The target is a bacterial DNA-binding protein of the HU family. Its site is mainly a stretch of helix and the loop that follows, and the binder is an antibody Fv with a heavy chain (HC) and a light chain (LC).

Target sequence: MAEKKLITKEDLAEQLATTGRMQKGEATKAIEIVFAAIAQGLVDPEYGAVKIAGFGQFVLVERPSRTGVNPSNTDEKIEIPASRAVKFKPSKTLKDLVNGK

Starting design: VH: QVQLQQPGAELVKPGASVKLSCKASGYPIRIYFMNWVKQRPGQGLEWIGNVLQLYDIVNYNEKFKNKATLTVDTSSSTAYMQLSSLTSDDSAFYYCVRINRNSLDYWGQGTLVTVSA VL: EIVMTQAAPSVPVTPGESVSISCRSSKSLLDFLGNNDVNWFLQRPGQSPQLLIYRASKRYSGVPDRFSGSGSETAFTLRTSRVEAEDVGVYYCMQRLFGYITFGSGTKLELK

Predicted complex (target, then binder):
């Protein structure tokens, strides 16, 4: 048998449907709506972070522009433009859990 | 600045179809539900349905399920509503409206659809 | 379907007066987070609706503090104090519980 290396959205939906006594399609949609709301909170200028107590926090971080080197021509400097990234900060509860505490 | 731009008016014949556009700017259209609302002149507001393009979720008010088709084109940042088999009952203003975690926070100016022989 | 009822189709008012507009829902609008999912909009003549109040009592950004909302479960009230000429228009209550949206029939605020 093939070993599963990750849990997918569909696996989560099956668990939610079973535990929550709902149809799998309803469970899938609920998960999708939650993650869309997380994305909205990250891009909303008023917020830029989404916290789930006991689990962790998604935060939007800004990366300023910087100067780099062209990997195909090490004598050439290039401008790496400013960007945004998403960072996940685990809660203490989650950190303890993954360490067996 | 979030803006929803709609054409001001559409004149169409009974039995035809019309495709109404709603161009969004100032935010990523594909991660927010886009709603459509009907208002006959001098009357109240009626919700037609919505679309979340990120996951291809479409919900319809049952009254409009066979009347309206809702889509979003992320590349042009434009939401569309096609109204089919037009009758005089379809003559109305049609608004596109963004929803966020709070409520329907940004409204288009509306498109007046006039169905006339 | 959740029906939103605004019993008064219109309310005449004198500038400076306080007024209340009522809305009832056919089912409780209390969500699992303890919020009442009632939203209030003002549509001024010739304009699209604009959001005033969400979650029954929260003022949207830029809305004057003379507007307030109250109520719980199935009965809700929008109040405006010191009515101004720019407050003339039609007020709609709305619910969006579970993503399905219904509006009340509207209450027109008219200067007399």
């Amino acid at each position: 048998m093939a070993e599963k290396k990750l849990i997918t959205k569909e696996d989560l939906a099956e668990q939610l449907a079973t535990t929550g006594r709902m149809q799998k399609g309803e469970a899938t949609k609920a998960i999708e709506i939650v993650f869309a709301a997380i994305a909205q909170g990250l891009v909303d200028p008023e917020y830029g972070a989404v916290k789930i107590a006991g689990f962790g926090q998604f935060v939007l971080v800004e990366r300023p522009s910087r100067t780099g080197v062209n990997p195909s021509n090490t004598d050439e400097k290039i401008e790496i433009p400013a960007s945004r990234a998403v960072k996940f900060k685990p809660s203490k509860t989650l950190k303890d859990l993954v360490n067996g505490k | 600045q979030v803006q929803l731009q709609q054409p001001g008016a559409e004149l169409v014949k009974p039995g035809a179809s019309v495709k109404l556009s709603c161009k969004a700017s100032g935010y990523p259209i594909r991660i927010y539900f886009m709603n459509w609302v009907k208002q006959r002149p001098g009357q109240g507001l009626e919700w037609i349905g919505n679309v979340l393009q990120l996951y291809d979720i479409v919900n319809y008010n049952e009254k409009f399920k066979n009347k309206a088709t809702l889509t979003v084109d992320t590349s042009s940042s434009t939401a569309y509503m096609q109204l089919s088999s037009l009758t005089s009952d379809d003559s109305a203003f049609y608004y596109c409206v963004r929803i966020n975690r709070n409520s329907l926070d940004y409204w288009g100016q509306g498109t007046l659809v006039t169905v006339s022989a | 379907e959740i029906v939103m009822t605004q019993a008064a189709p219109s309310v005449p008012v004198t500038p400076g007066e306080s007024v209340s507009i009522s809305c009832r829902s056919s089912k409780s609008l209390l969500d699992f987070l303890g919020n009442n999912d009632v939203n209030w909009f003002l549509q001024r003549p010739g304009q699209s609706p604009q959001l005033l109040i969400y979650r029954a009592s929260k003022r949207y950004s830029g809305v004057p503090d003379r507007f307030s909302g109250s109520g719980s479960e199935t009965a809700f009230t929008l109040r405006t104090s010191r009515v101004e000429a720019e407050d003339v228009g039609v007020y709609y209550c709305m619910q969006r519980l579970f993503g399905y949206i219904t509006f009340g029939s509207g209450t027109k605020l008219e200067l007399k």

Numbering runs sequentially along each chain, and residues without an HC or LC label belong to the target. All structures and binding changes here are computed predictions, not measurements.

At the start, CDR-H1 lies over the end of the helix: HC Pro28 meets Val43, HC Tyr32 meets Gln40, and HC Ile31 touches both plus Ala39. In CDR-H2, HC Leu54, HC Tyr55 and HC Ile57 rest against Ala36, Glu32 and Lys29 respectively. From CDR-H3, HC Arg101 packs against Tyr47 and hydrogen-bonds to it. Each round is compared with the running best, initially this design.

Round 1. What does HC Tyr32Arg + Leu52Asp + Ile57Lys do?

Result: It makes a much poorer predicted binder. HC Tyr32 lay against Gln40, HC Leu52 grazed Ala36 and HC Ile57 met Lys29; the variant cannot be placed reliably. Burying three new charges, one facing the like-charged Lys29, may be costly.

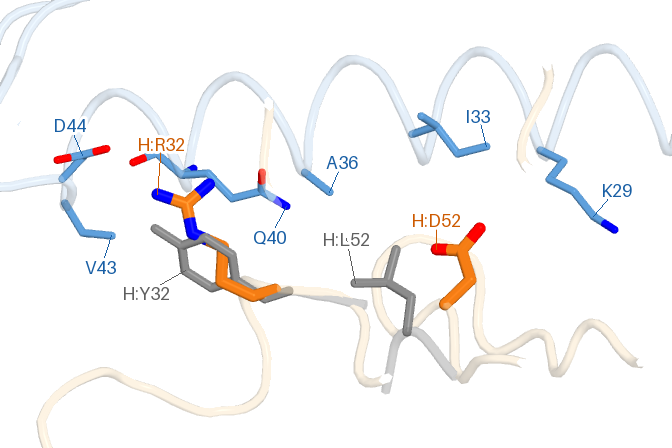
HC Tyr32Arg + Leu52Asp overlaid on the earlier pose near Ala36 and Gln40, with old side chains gray, new ones orange and target residues blue. Only one of the repeated predictions is pictured each time, with dashes for its possible hydrogen bonds; some don't hold up in repeat predictions, and the text doesn't count them.

Round 2. How does HC Ile31Ser + Tyr32Arg + Tyr55Phe + Asn100His fare?

Result: Predicted binding is far poorer, and no dependable pose emerges. Serine offers little of the nonpolar surface HC Ile31 laid on Ala39, Gln40 and Val43. The rings against Gln40 and Glu32 change too, so blame cannot be assigned.

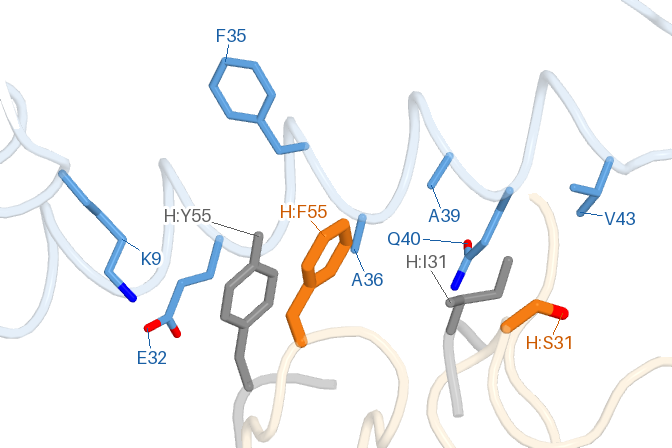
HC Ile31Ser + Tyr55Phe with Glu32, Ala39, Gln40 and Val43.

Round 3. What happens with HC Asn100Tyr + LC Asp37Gln?

Result: This is a better predicted binder and becomes the running best. HC Asn100 in CDR-H3 had no lasting contact, whereas the longer tyrosine packs against Gln40 and Asp44 and hydrogen-bonds to Asp44. HC Ile31 loses its touch on Val43. LC position 37 makes no steady contact either way, so tyrosine is the likelier cause, though the pair is not separated here.

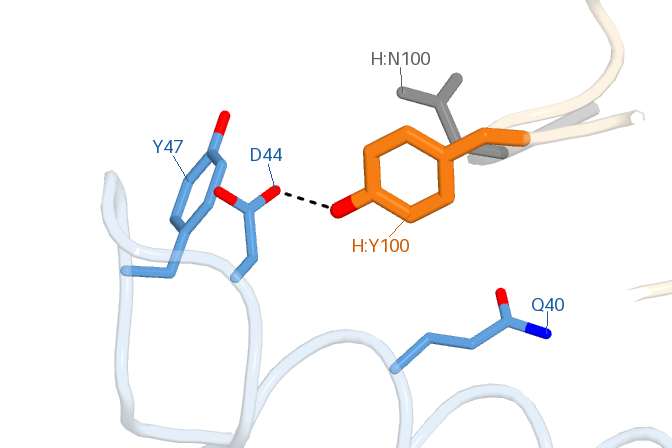
HC Asn100Tyr with Gln40, Asp44 and Tyr47.

Round 4. Where does HC Pro28Leu + Ile31Leu + Tyr55Arg + Ile57Val lead?

Result: It leads to a far poorer predicted binder, with no trustworthy pose. The original residues lined the helix from Lys29 to Val43. Three swaps stay nonpolar and arginine could in principle pair with Glu32, so shape may matter as much as chemical class.

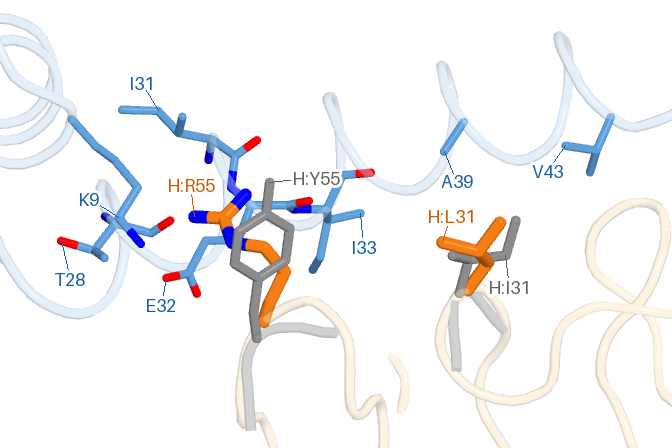
HC Ile31Leu + Tyr55Arg overlaid on the earlier pose near Glu32, Ala39 and Val43.

Round 5. What is the effect of HC Ile31Pro?

Result: This one mutation gives a much poorer predicted binder. HC Ile31 packed on Ala39 and Gln40, with a backbone hydrogen bond to Gln40; with proline the pose is uncertain. Proline lacks isoleucine's branched shape and restricts the backbone, and either could disturb the fit of CDR-H1.

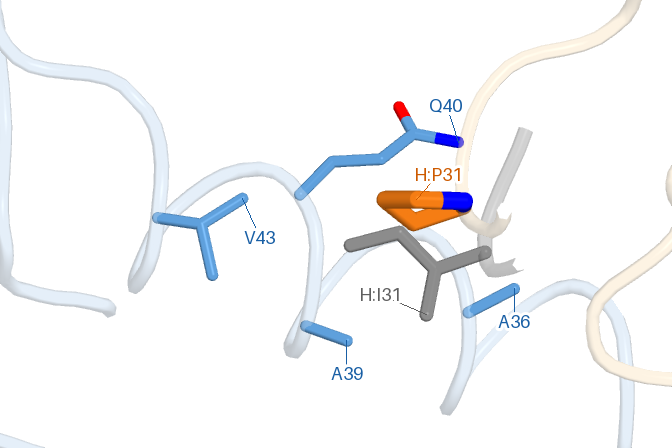
HC Ile31Pro with Ala36, Ala39, Gln40 and Val43.

Round 6. What comes of HC Pro28Met + Tyr32Phe + Tyr55Phe + Asn59Gly?

Result: The variant is far poorer as a predicted binder and cannot be positioned with confidence. The replaced residues met Val43, Gln40, Glu32 and, faintly, Lys29. Losing proline and gaining glycine could loosen the loops, but two hydroxyls also disappear, and the effects are entangled.

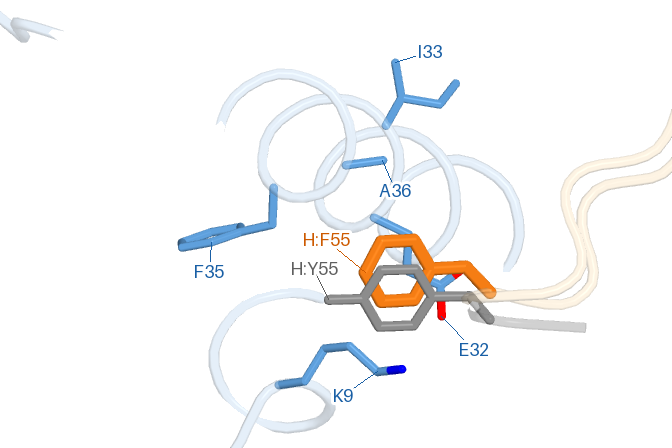
HC Tyr55Phe with Lys9, Glu32, Phe35 and Ala36.

Round 7. How does HC Ile31Asn + Asn59Ile compare?

Result: It is a much poorer predicted binder, lacking a settled pose. HC Asn59 only brushed Lys29, while HC Ile31 sat on Ala39 and Gln40. Putting a polar amide in that nonpolar side chain's place is the more obvious suspect.

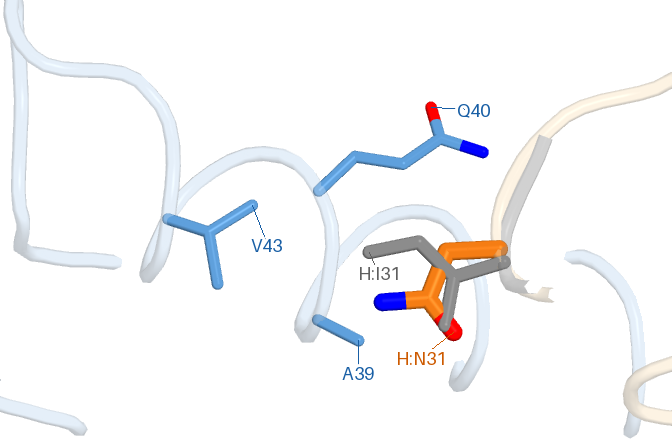
HC Ile31Asn overlaid on the earlier pose near Ala39, Gln40 and Val43.

Round 8. What about HC Ile31Leu + Tyr55Asn + Arg101Ile?

Result: A far poorer predicted binder emerges, with no reliable placement. Each HC loop is altered: the side chain on Ala39 changes shape, the ring on Glu32 goes, and isoleucine cannot supply the side-chain hydrogen bond arginine could offer Tyr47. Any of these might contribute.

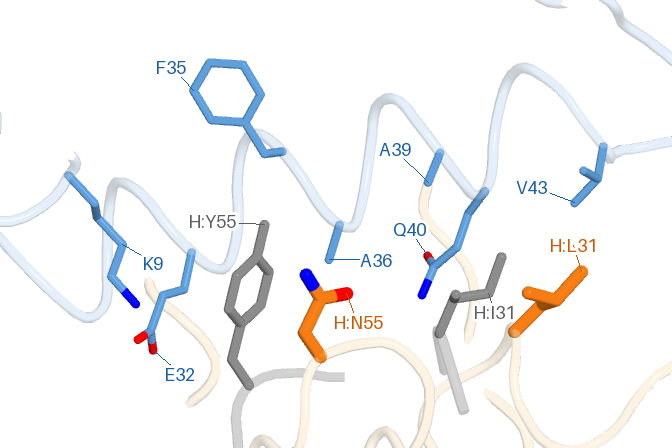
HC Ile31Leu + Tyr55Asn with Glu32, Ala39 and Gln40.

Round 9. What does HC Tyr32Glu + Tyr55Arg + Ile57Leu bring?

Result: Predicted binding is much poorer, and the pose is unresolved. Flexible charged chains replace the rings on Gln40 and Glu32, and the residue on Lys29 is reshaped. The broad aromatic surfaces may be hard to replace.

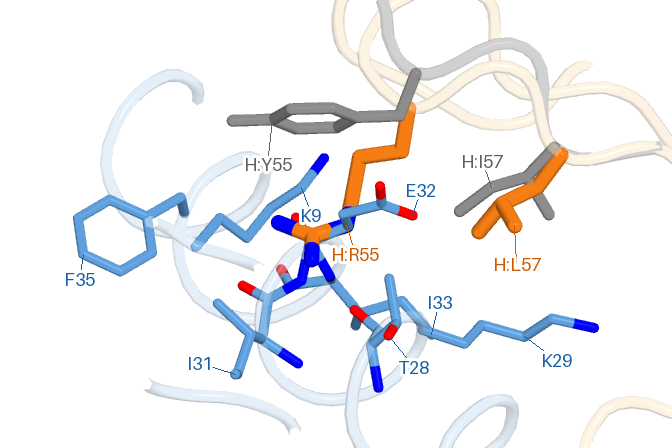
HC Tyr55Arg + Ile57Leu overlaid on the earlier pose near Lys29 and Glu32.

Round 10. How does HC Leu54Gln + Tyr55Lys + Tyr100Arg + Arg101Ser turn out?

Result: It turns out a far poorer predicted binder, without a credible pose. The old side chains covered Ala36, Glu32, Gln40, Asp44 and Tyr47. The new positive charges might seem suited to Glu32 and Asp44, but apparently do not compensate for the packing given up.

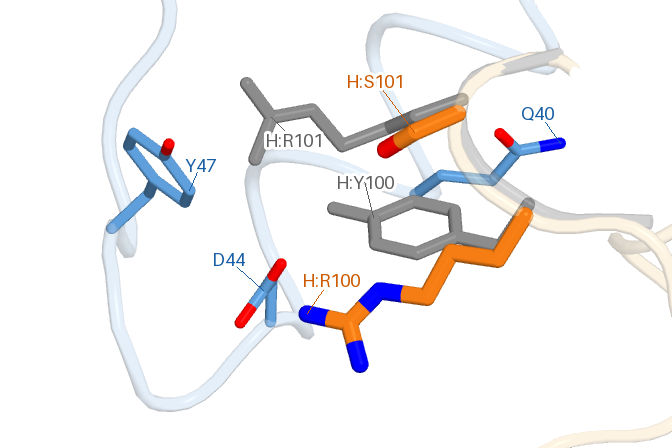
HC Tyr100Arg + Arg101Ser overlaid on the earlier pose near Gln40, Asp44 and Tyr47.

Round 11. What happens with HC Tyr100Asn?

Result: The reversal makes a poorer predicted binder. Asparagine loses the packing on Gln40 and Asp44 and the hydrogen bond to Asp44. Because LC Gln37 remains, this isolates the value of the tyrosine, which probably lies in its reach and polar-tipped ring.

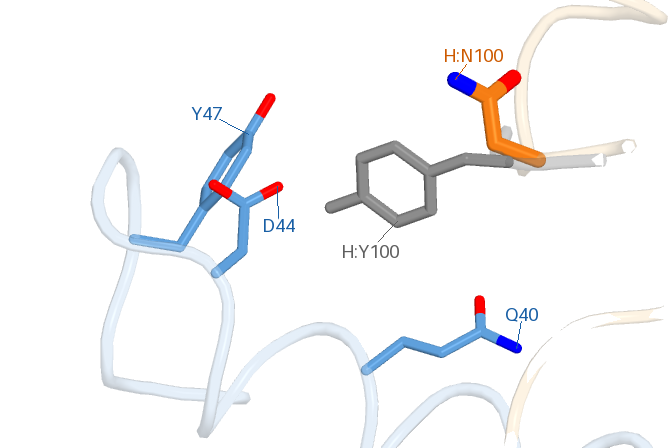
HC Tyr100Asn with Gln40, Asp44 and Tyr47.

Round 12. What follows from HC Tyr32Phe + Tyr55Ser + Asn59Ile + Tyr100Gln?

Result: This is a much poorer predicted binder whose placement is uncertain. A ring remains at HC position 32, but those against Glu32 and Asp44 are removed, and the slight contact with Lys29 is altered. The missing rings are plausible causes, though unproven.

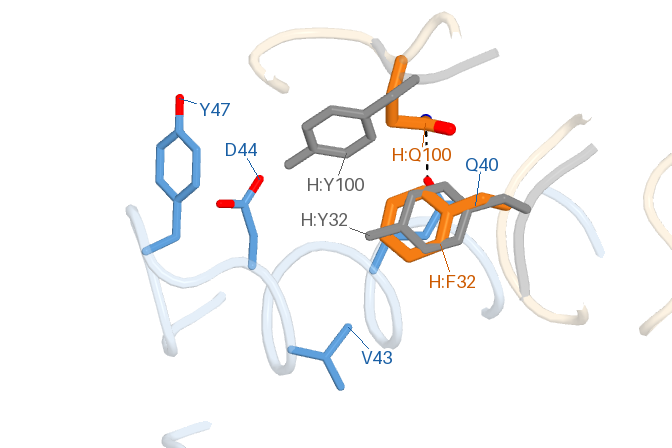
HC Tyr100Gln + Tyr32Phe with Gln40, Val43 and Asp44.

Round 13. How does HC Ile31Lys + Ile57Thr + Tyr100Ile do?

Result: As a predicted binder it is far poorer, with no firm pose. A charge replaces the isoleucine on Ala39, a smaller polar residue replaces the one on Lys29, and the hydroxyl available to Asp44 is gone. Their separate costs are unknown.

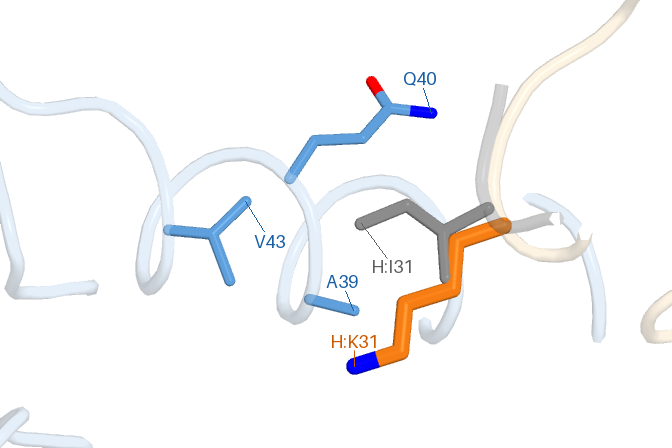
HC Ile31Lys overlaid on the earlier pose near Ala39, Gln40 and Val43.

Round 14. What is the effect of HC Tyr32Phe?

Result: It yields a better predicted binder, the new running best. Phenylalanine keeps the packing on Gln40 and adds Val43, probably because a ring without a hydroxyl suits that nonpolar neighbour. The same mutation was present in rounds 6 and 12, where its companions seem to have masked the benefit.

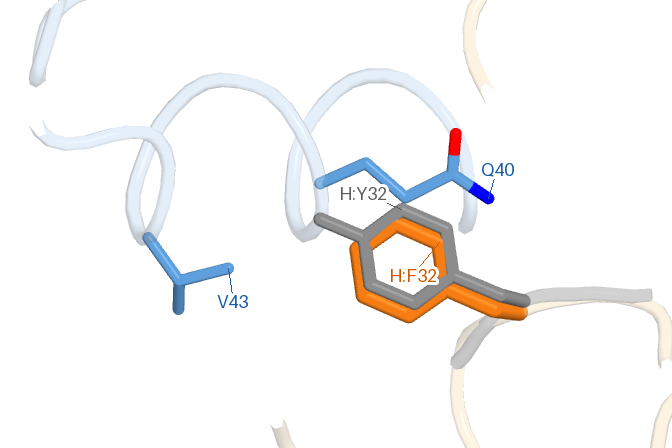
HC Tyr32Phe with Gln40 and Val43.

Round 15. What comes of HC Phe32Tyr + Ile57Asp?

Result: The pair gives a poorer predicted binder. Restoring tyrosine drops the Val43 contact. HC Asp57 trades packing on Lys29 for a salt bridge, but also sits close to the like-charged Glu32. The reversal alone could explain the decline, so the aspartate's net effect is unclear.

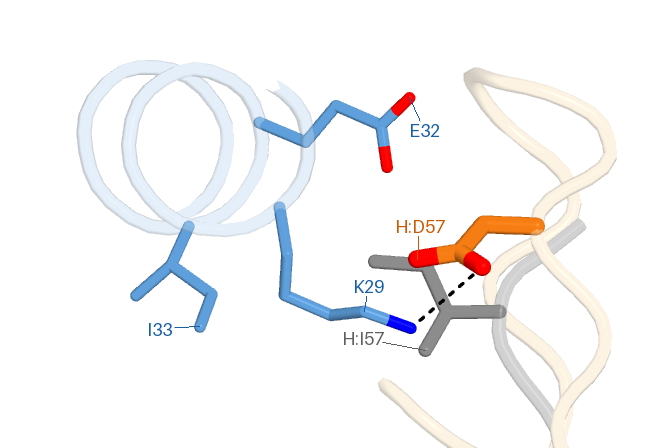
HC Ile57Asp with Lys29, Glu32 and Ile33.

Round 16. What does HC Ser103Arg + LC Ser57Thr + LC Gly99Leu do?

Result: It produces a better predicted binder, and all three mutations join the running best. These positions, in CDR-H3, CDR-L2 and CDR-L3, have no steady target contact before or after, so the contacts do not explain the gain.

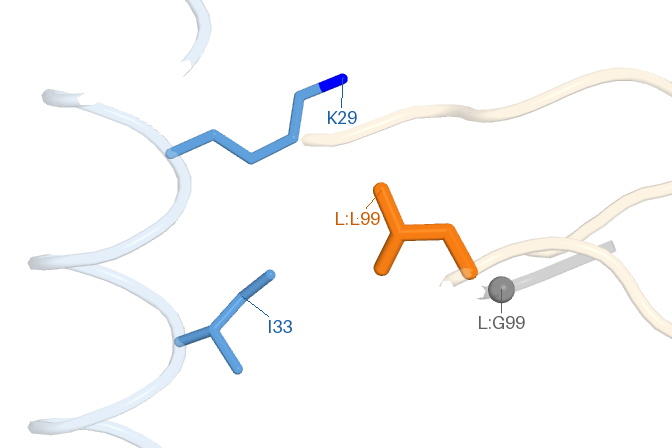
LC Gly99Leu with Lys29 and Ile33.

Round 17. How does HC Leu54Met + LC Leu30Met + LC Tyr60Phe + LC Phe98Gln fare?

Result: A better predicted binder results, and it takes over as the running best. HC Met54 packs on Ala36 as leucine did, the LC positions remain without lasting contact, and HC Arg101 loses its packing on Tyr47. Flexible methionine may fit more comfortably, but the contacts show no clear reason for the gain.

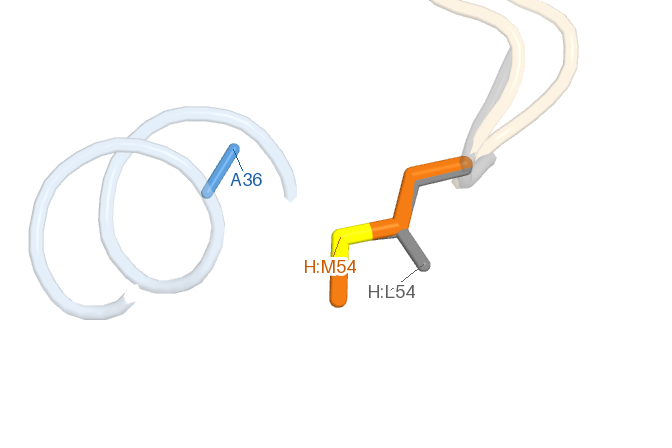
HC Leu54Met with Ala36.

The round 17 design is the overall best, carrying the mutations from rounds 3, 14, 16 and 17. It is a far better predicted binder than the start, with a moderately confident modelled interface.

Final design: VH: QVQLQQPGAELVKPGASVKLSCKASGYPIRIFFMNWVKQRPGQGLEWIGNVLQMYDIVNYNEKFKNKATLTVDTSSSTAYMQLSSLTSDDSAFYYCVRIYRNRLDYWGQGTLVTVSA VL: EIVMTQAAPSVPVTPGESVSISCRSSKSLMDFLGNNQVNWFLQRPGQSPQLLIYRATKRFSGVPDRFSGSGSETAFTLRTSRVEAEDVGVYYCMQRLQLYITFGSGTKLELK

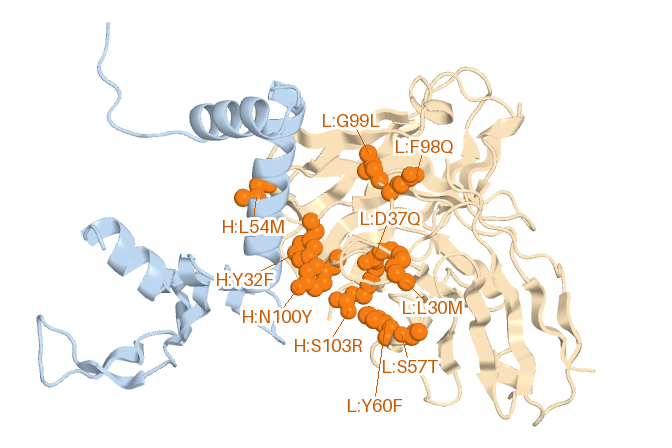
The whole final complex, with the target pale blue, the binder pale orange and side chains that differ from the start as orange spheres.

The predictions favor an interface carried by the HC loops, with nonpolar and aromatic side chains along the helix. The clearest preferences are phenylalanine at HC 32, against Gln40 and Val43, and tyrosine at HC 100, packing on Gln40 and hydrogen-bonding to Asp44. Isoleucine at HC 31 finally covers Ala39, Gln40 and Val43, with its backbone bonded to Gln40. Every variant replacing it fared much worse, although only proline was tested alone.

Less certain, because they changed only in groups, are HC Pro28 on Val43, HC Leu52 and HC Met54 on Ala36, HC Tyr55 on Glu32, HC Ile57 on Lys29, and HC Arg101 hydrogen-bonded to Tyr47. The predictions favor keeping these, and they disfavor proline at HC 31, removing the interface rings, and exchanging several packing residues at once for polar or charged ones, even where an opposite charge lies nearby on the target.